Mutations in an antibody Fv against SdhE

The target was the FAD assembly factor SdhE from Gammaproteobacteria.

Target sequence: MDADRARITWACRRGMLELDLMLEGFMERGYDALPEAERPVFERLLKTGDQQLLAWLMGHEQTDEKEFIHVIKAIRTST

Starting Fv, numbered sequentially along each chain: VH: DVQLQESGPSLVKPSQTLSLTCSVTGDSVAKGQWSWIRKFPGNRLEYMGYVFLLGETAYNPSLKSRISITRDTSKNQYYLDLNSVTTEDTATYYCANEGENYWGQGTLVTVSA VL: DIVLTQSPATLSVTPGNSVSLSCRASQSVSYFLHWYQQKSHESPRLLIKYASTRASGIPSRFRGRGRGTRFRLSINSVETEDFGMYFCQQLDDFPYTFGGGTKLEIK

The two are predicted to dock like this:
């Protein structure tokens, strides 16, 4: 695991079961397929609060932030 | 090692409900996205729908209100119910998981009088 | 629904030669496009995820490329085990539709 992956993996540990399962699954199955230009977008997404992030990843709310749309979709389709 | 296996009847009469079970080993149906996909005669594939974390579902509008996908985490199974079937529902039904990386072997269901 | 059009419908090739299969989407799907192989009496097998990333265990002779509406799957030096059906699937907008398939058969 390289240093960038290690840092990002730590940021995926939220302490909420549902988020941790989805983000861990994405790191295992989807992160390497994420275009390089979108990797910083994913890191910015991880700064979102847990309840809002869960609502977006579960599809209960749609994000107004257009930069996040592809990354959220990648997370959902790779979990 | 994740394995999926479809089970259920191979013959269903028109107007009845088609009910299938997907039994999963090697992973939990409480995690991730668990889907049903069918293949018609002539090799046309149709994504039917899924159940996701916390029981959230999505269904192909082409199936309207005829479809229901549910799960039982204690049995590690998830299910397809398709009501009011016609002969046009004759297909091979697959369960699948993880971006469709794992698939069951498929089960042929024939709808005939 | 997003329509995926695969061409050609059938592709005949002698083992050892290379081929390229096309998938076109009715609207942009960005990179949210998977490729599957399905041999007779088998389940579909994921080959390429997200347009260009090989799934685990897939030989390097399989390569995907494309973004937006135009995608290609290349198979360099086709082997006898590669004959069968190939399907693309988009994951951009639900329902996650499939293409009609390309049959790869021995010439």
């Amino acid at each position: 695991m390289d240093a960038d992956r290690a840092r990002i993996t730590w940021a995926c540990r939220r302490g909420m079961l549902e988020l941790d399962l989805m983000l861990e699954g994405f790191m295992e199955r989807g992160y390497d397929a994420l275009p390089e230009a979108e990797r910083p977008v994913f890191e910015r997404l991880l700064k979102t609060g847990d309840q809002q992030l869960l609502a977006w990843l579960m599809g209960h709310e749609q994000t107004d932030e257009k930069e996040f749309i592809h990354v959220i979709k990648a997370i959902r389709t790779s979990t | 090692d994740v394995q999926l296996q479809e089970s259920g009847p191979s013959l269903v009469k028109p107007s009845q409900t088609l009910s299938l079970t997907c039994s999963v080993t090697g992973d939990s149906v409480a995690k991730g996205q668990w889907s049903w996909i069918r293949k018609f005669p002539g090799n046309r594939l149709e994504y039917m729908g899924y159940v996701f974390l916390l029981g959230e579902t999505a269904y192909n509008p082409s199936l309207k209100s005829r479809i229901s996908i549910t799960r039982d985490t204690s049995k590690n199974q998830y299910y397809l119910d398709l009501n009011s079937v016609t002969t046009e529902d004759t297909a091979t039904y697959y369960c699948a998981n993880e971006g469709e990386n794992y698939w069951g072997q498929g089960t042929l269901v024939t709808v005939s009088a | 629904d997003i329509v995926l059009t695969q061409s050609p419908a059938t592709l005949s090739v002698t083992p050892g030669n290379s081929v390229s299969l096309s998938c076109r989407a009715s609207q942009s799907v960005s990179y949210f496009l998977h490729w599957y192989q399905q041999k007779s009496h088998e389940s579909p097998r994921l080959l390429i995820k997200y347009a260009s990333t090989r799934a685990s265990g897939i030989p390097s002779r399989f390569r995907g490329r494309g973004r937006g509406t135009r995608f290609r799957l290349s198979i360099n030096s086709v082997e006898t085990e590669d004959f069968g059906m190939y399907f693309c699937q988009q994951l951009d907008d639900f329902p996650y539709t499939f293409g009609g398939g390309t049959k790869l058969e021995i010439k």

All structures and binding outcomes described here were computed, not measured.

The VL Y31→R variant showed far poorer predicted binding than the starting design, which remained the template. In CDR-L1, the tyrosine had rested against target P35 and E38 and hydrogen-bonded to E38. Arginine might seem a natural partner for that glutamate, but the variant gave no reliable model of the complex, suggesting that charge could not replace the ring.

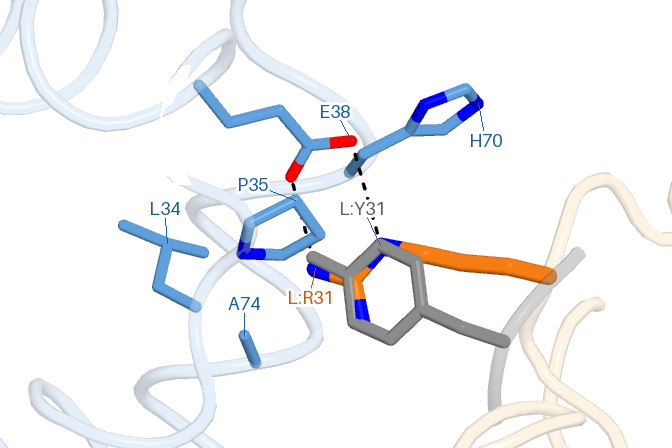
VL Y31→R near target P35, E38 and H70, with the old side chain in gray, the new one in orange and target residues in blue. The close-ups each come from a single predicted structure, whose polar contacts are dashed; the description keeps to bonds found in a majority of the models.

With VH E56→Y, predicted binding fell sharply, and the template was kept. This CDR-H2 glutamate had only grazed target M58, H60 and R76. The variant could not be placed on the target with confidence. A bulky ring may have been hard to accommodate, but such light contacts did not explain so large a loss.

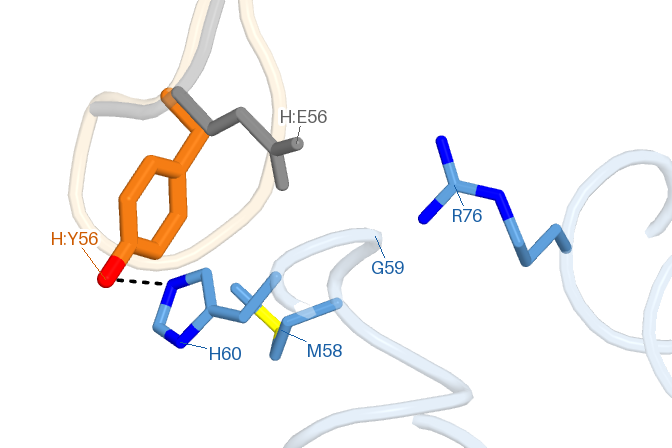
VH E56→Y beside target M58, H60 and R76.

Were the binder to take on VL D92→E, the predicted result would be a large loss of binding. The CDR-L3 aspartate held target K73 through a salt bridge and a backbone hydrogen bond. Glutamate kept the charge, yet no dependable bound structure emerged, so its extra methylene probably upset the geometry. Aspartate stayed.

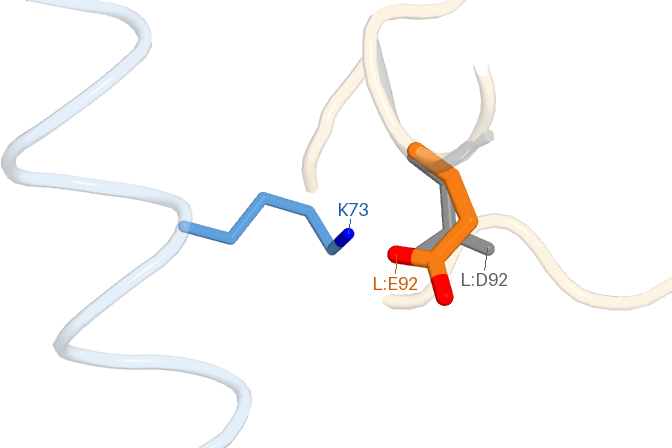
VL D92→E beside target K73.

Modelled binding under VH E56→N was severely impaired, and the mutation was dropped. The glutamate's glancing contacts with target M58, H60 and R76 again gave way to an uncertain complex. Since a small amide fared as badly as a large ring, the likelier common cause was the loss of negative charge near target R76.

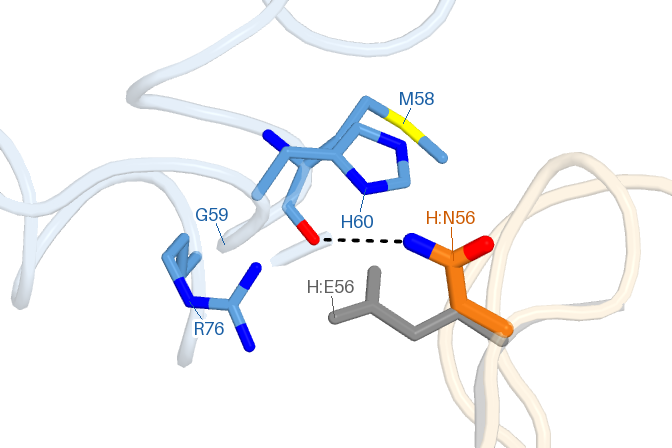
VH E56→N with target M58, H60 and R76.

For VL L91→I, the predicted outcome was a large loss of affinity. The CDR-L3 leucine had packed against target T77, whereas isoleucine gave no trustworthy pose. The two are equal in size, but isoleucine branches closer to the backbone, so shape appeared to matter here. The template kept leucine.

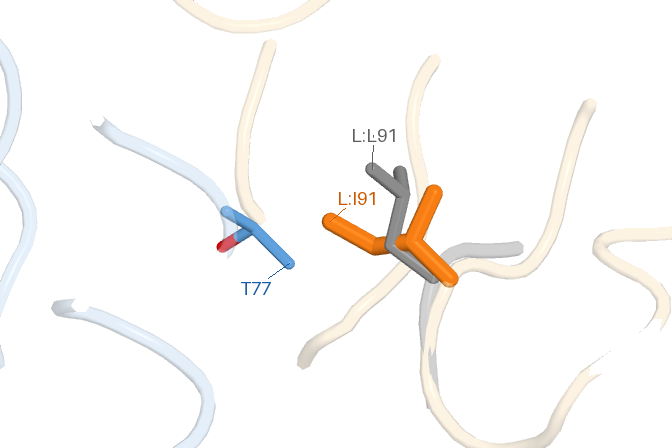
VL L91→I beside target T77.

VH L54→G was expected to strengthen the complex, and this variant became the template. The CDR-H2 leucine had lain against target E18 and M58, while glycine only brushed M58. However, neighbouring VH L53 now reached target E18, and VL Y50 met target S78. Removing a side chain and freeing the backbone may have let the loop settle more favorably.

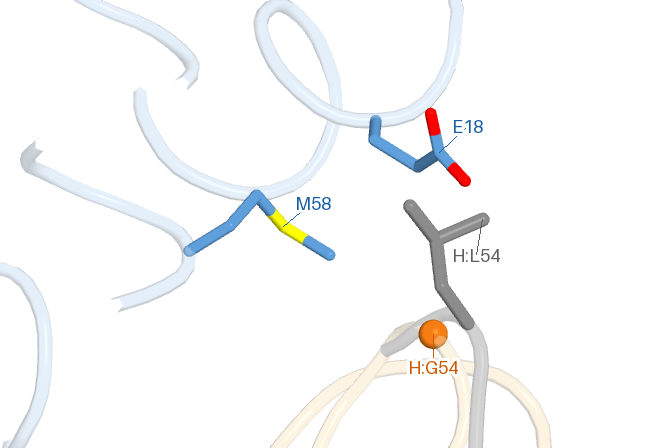
VH L54→G with target E18 and M58.

The VL Y31→Q variant showed much poorer computed binding and was set aside. In the new template, the tyrosine lay across target P35, E38 and H70, but with glutamine the binding mode was uncertain. Glutamine can form hydrogen bonds, so what it lacked, like arginine, was presumably the broad aromatic face.

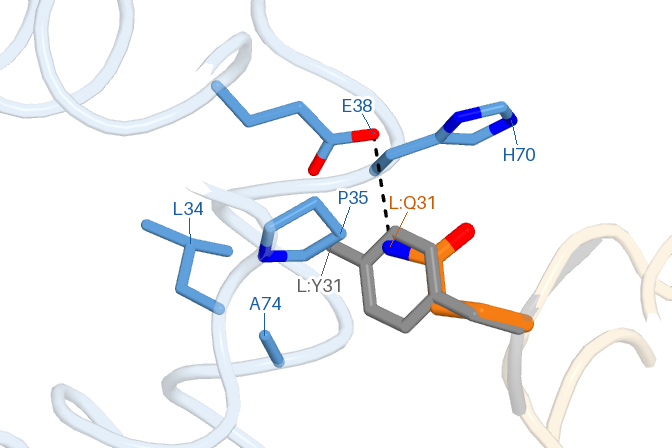
VL Y31→Q among target P35, E38 and H70.

With VH E100→A, predicted binding went up, and the mutation joined VH G54 in the template. The CDR-H3 glutamate had packed against target R29 and formed a salt bridge with it, whereas alanine kept only the packing. The contacts alone did not explain the gain. Possibly the ion pair never repaid the cost of confining and desolvating the glutamate.

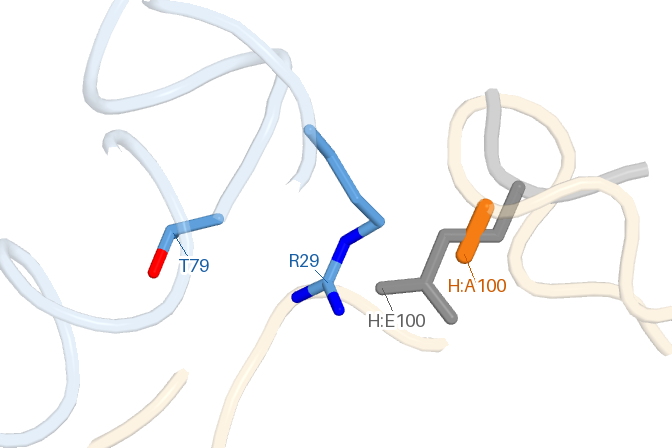
VH E100→A near target R29 and T79.

Introducing VH F52→V led to a predicted loss of binding, so phenylalanine was retained. Its ring, in CDR-H2, had touched target M22, R76 and T79, while valine made no lasting contact. Target R76 also lost its hydrogen bond to VH Y50 and its salt bridge to VH E56, and VL Y50 let go of the target S78 backbone. The ring seemed to support polar contacts beyond its own packing.

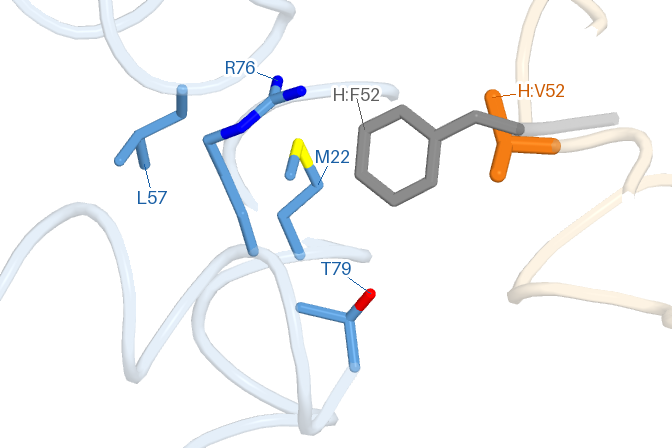
VH F52→V among target M22, R76 and T79.

Computed binding under VH Y102→R was roughly preserved, and the template did not change. The CDR-H3 tyrosine had only skimmed target R29, and arginine found no consistent partner. Packing between VH F52 and target T79 disappeared, as did the hydrogen bond from VL Y50 to the target A74 backbone, apparently at little cost.

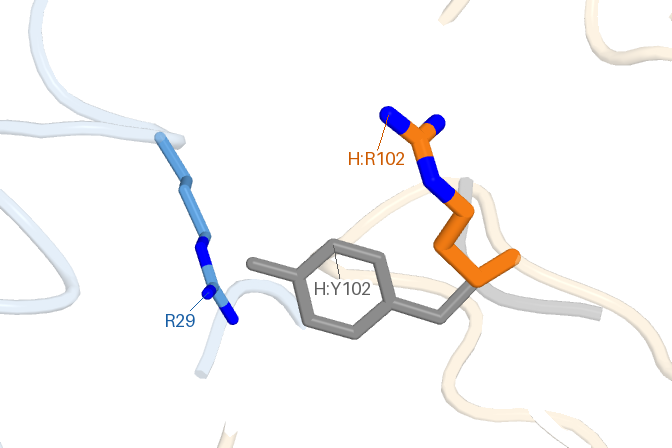
VH Y102→R near target R29.

For VH A100→L, the prediction was a loss of affinity, and alanine stayed. Leucine likewise leaned on target R29, and VH Q33 and VH N97 gained hydrogen bonds to the target T79 backbone. Against that, VH F52 left target T79 and VL Y31 lost its hydrogen bond to target E38. The larger side chain may have shifted how the Fv sat.

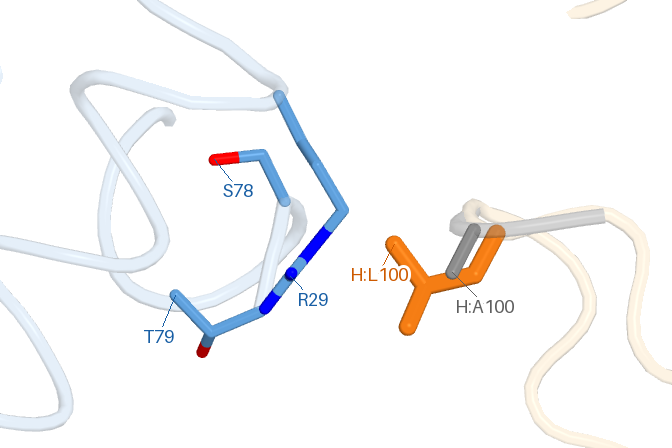
VH A100→L with target R29, S78 and T79.

VH A100→Y was expected to weaken the complex and was not kept. Tyrosine contacted target R29, S78 and T79, hydrogen-bonding to the backbone of the last two, and VL K49 reached target A33. Yet the same contacts vanished as with leucine, along with the bond from VL Y50 to the target S78 backbone. Alanine had now outperformed glutamate, leucine and tyrosine, which suggested that small size mattered more here than added contacts.

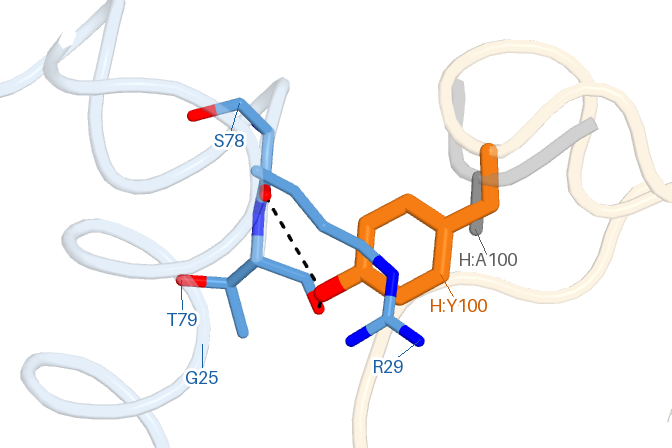
VH A100→Y with target G25, R29, S78 and T79.

The VL T53→R variant showed poorer predicted binding and was discarded. At this CDR-L2 position, both threonine and arginine rested on target A33, and VL Y50 even gained packing against target A74. The contacts offered no clear reason for the decline, though arginine brought a charge that formed no salt bridge.

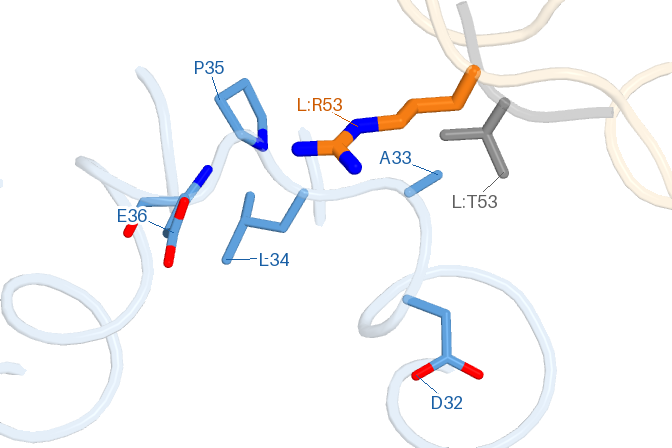
VL T53→R near target D32, A33 and E36.

With VL Y50→Q, modelled binding went down, and the template kept tyrosine. This CDR-L2 residue had packed against target A33 and S78 and hydrogen-bonded to T77 and the backbone of A74 and S78. Glutamine retained only the A33 contact, and VL Y31 slipped off target H70. VL K49 gained a salt bridge to target D32 and packing against A33, and VL T53 met target D32, but these apparently could not replace the hold on the target's C-terminal helix.

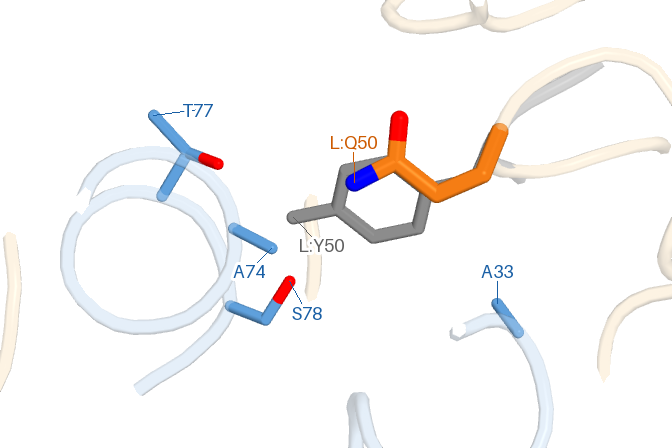
VL Y50→Q among target A33, A74, T77 and S78.

Introducing VH G99→S brought a predicted improvement in binding, and it was carried forward. The CDR-H3 glycine had lightly touched target R29, and serine extended this faint contact to target T77, S78 and T79, although VL Y31 lost its hydrogen bond to target E38. Serine may have stiffened the loop while offering a small polar group to the target's C-terminal end.

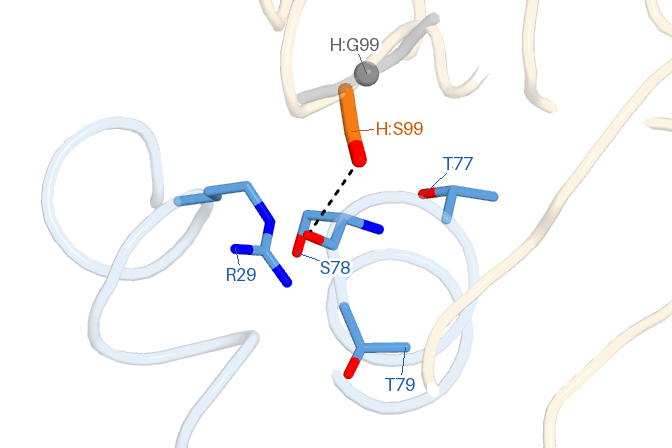
VH G99→S near target R29, T77, S78 and T79.

Predicted binding under VL Y96→F was essentially preserved, and the template was left as it was. Either ring, in CDR-L3, made only marginal contact with target T77, so the hydroxyl seemed dispensable. The hydrogen bond between VL Y31 and target E38 returned without a clear benefit.

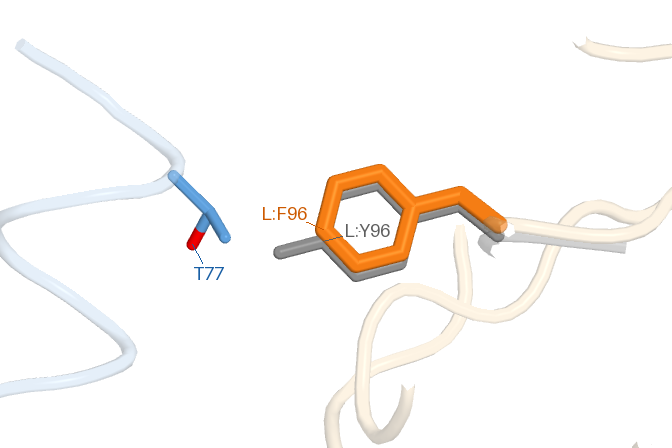
VL Y96→F beside target T77.

For VL Y31→N, the computed outcome was a steep loss of affinity, and tyrosine stayed. Asparagine hydrogen-bonded to target H70 but gave up the packing across target P35, E38 and H70. Together with the arginine and glutamine variants, this pointed to the ring's surface as the important feature.

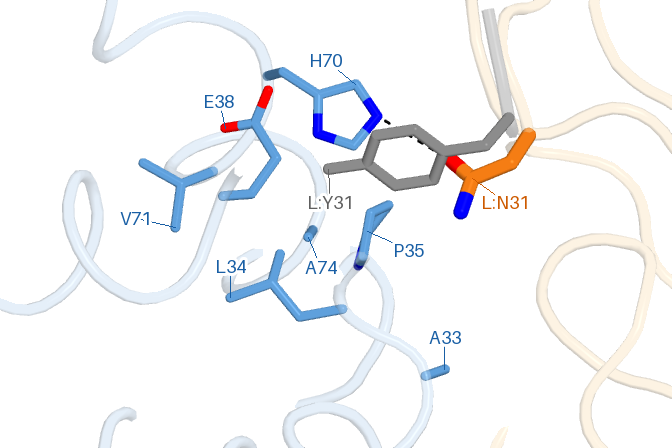
VL Y31→N with target P35, E38 and H70.

VH G32→K was expected to strengthen the complex, and it entered the template. The CDR-H1 glycine had scarcely reached target T79, and lysine placed a positive charge near target R29, normally an unfavorable pairing. Elsewhere, VH F52 gained packing against target M58, VH L53 met target T79, and VH N97 hydrogen-bonded to that residue's backbone, while VL Y50 lost packing against target S78. The benefit was probably indirect, arising from a better seating of the VH loops.

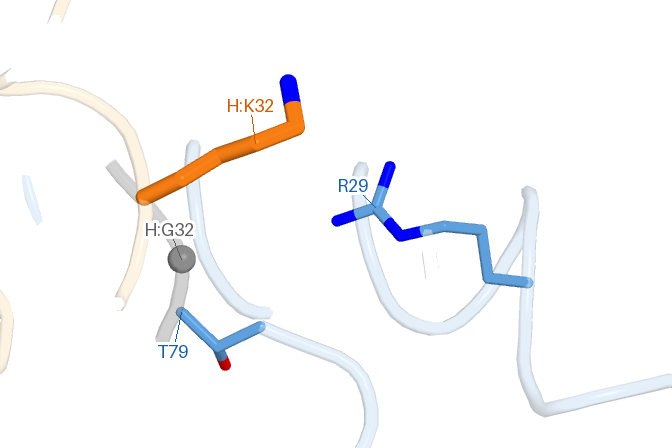
VH G32→K near target R29 and T79.

The best design overall combined VH G32→K, L54→G, G99→S and E100→A with an unchanged VL. It was predicted to bind far better than the starting Fv, and its interface was modelled with confidence.

Final Fv: VH: DVQLQESGPSLVKPSQTLSLTCSVTGDSVAKKQWSWIRKFPGNRLEYMGYVFLGGETAYNPSLKSRISITRDTSKNQYYLDLNSVTTEDTATYYCANESANYWGQGTLVTVSA VL: DIVLTQSPATLSVTPGNSVSLSCRASQSVSYFLHWYQQKSHESPRLLIKYASTRASGIPSRFRGRGRGTRFRLSINSVETEDFGMYFCQQLDDFPYTFGGGTKLEIK

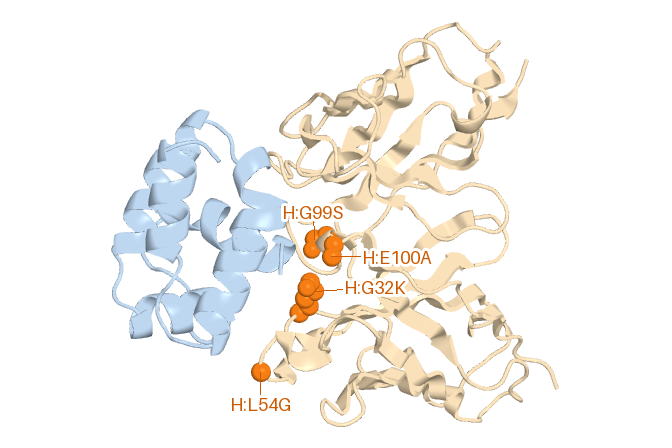
The final complex, with the target in pale blue, the binder in pale orange and the side chains that differ from the start as orange spheres.

Against SdhE, the predictions favored an interface carried by aromatic side chains: VL Y31 across target P35, E38 and H70, VL Y50 between target A33 and the helix bearing A74, T77 and S78, and VH F52 against target M22, M58, R76 and T79. They also favored precise shapes in CDR-L3, with VL L91 on target T77 and the short acid VL D92 on target K73, as well as glutamate at VH 56, near target H60 and R76. VH L53 and VL F32 added broad packing, and VH Y50 hydrogen-bonded to target R76, though none of these was varied.

Around those anchors, the predictions preferred small residues, with glycine at VH 54, serine at VH 99 and alanine at VH 100, while lysine did better than glycine at VH 32. They disfavored replacing the anchoring rings with polar or smaller side chains, neutralizing VH E56, enlarging VH A100, putting arginine at VL 53, and making even conservative swaps at VL 91 and VL 92.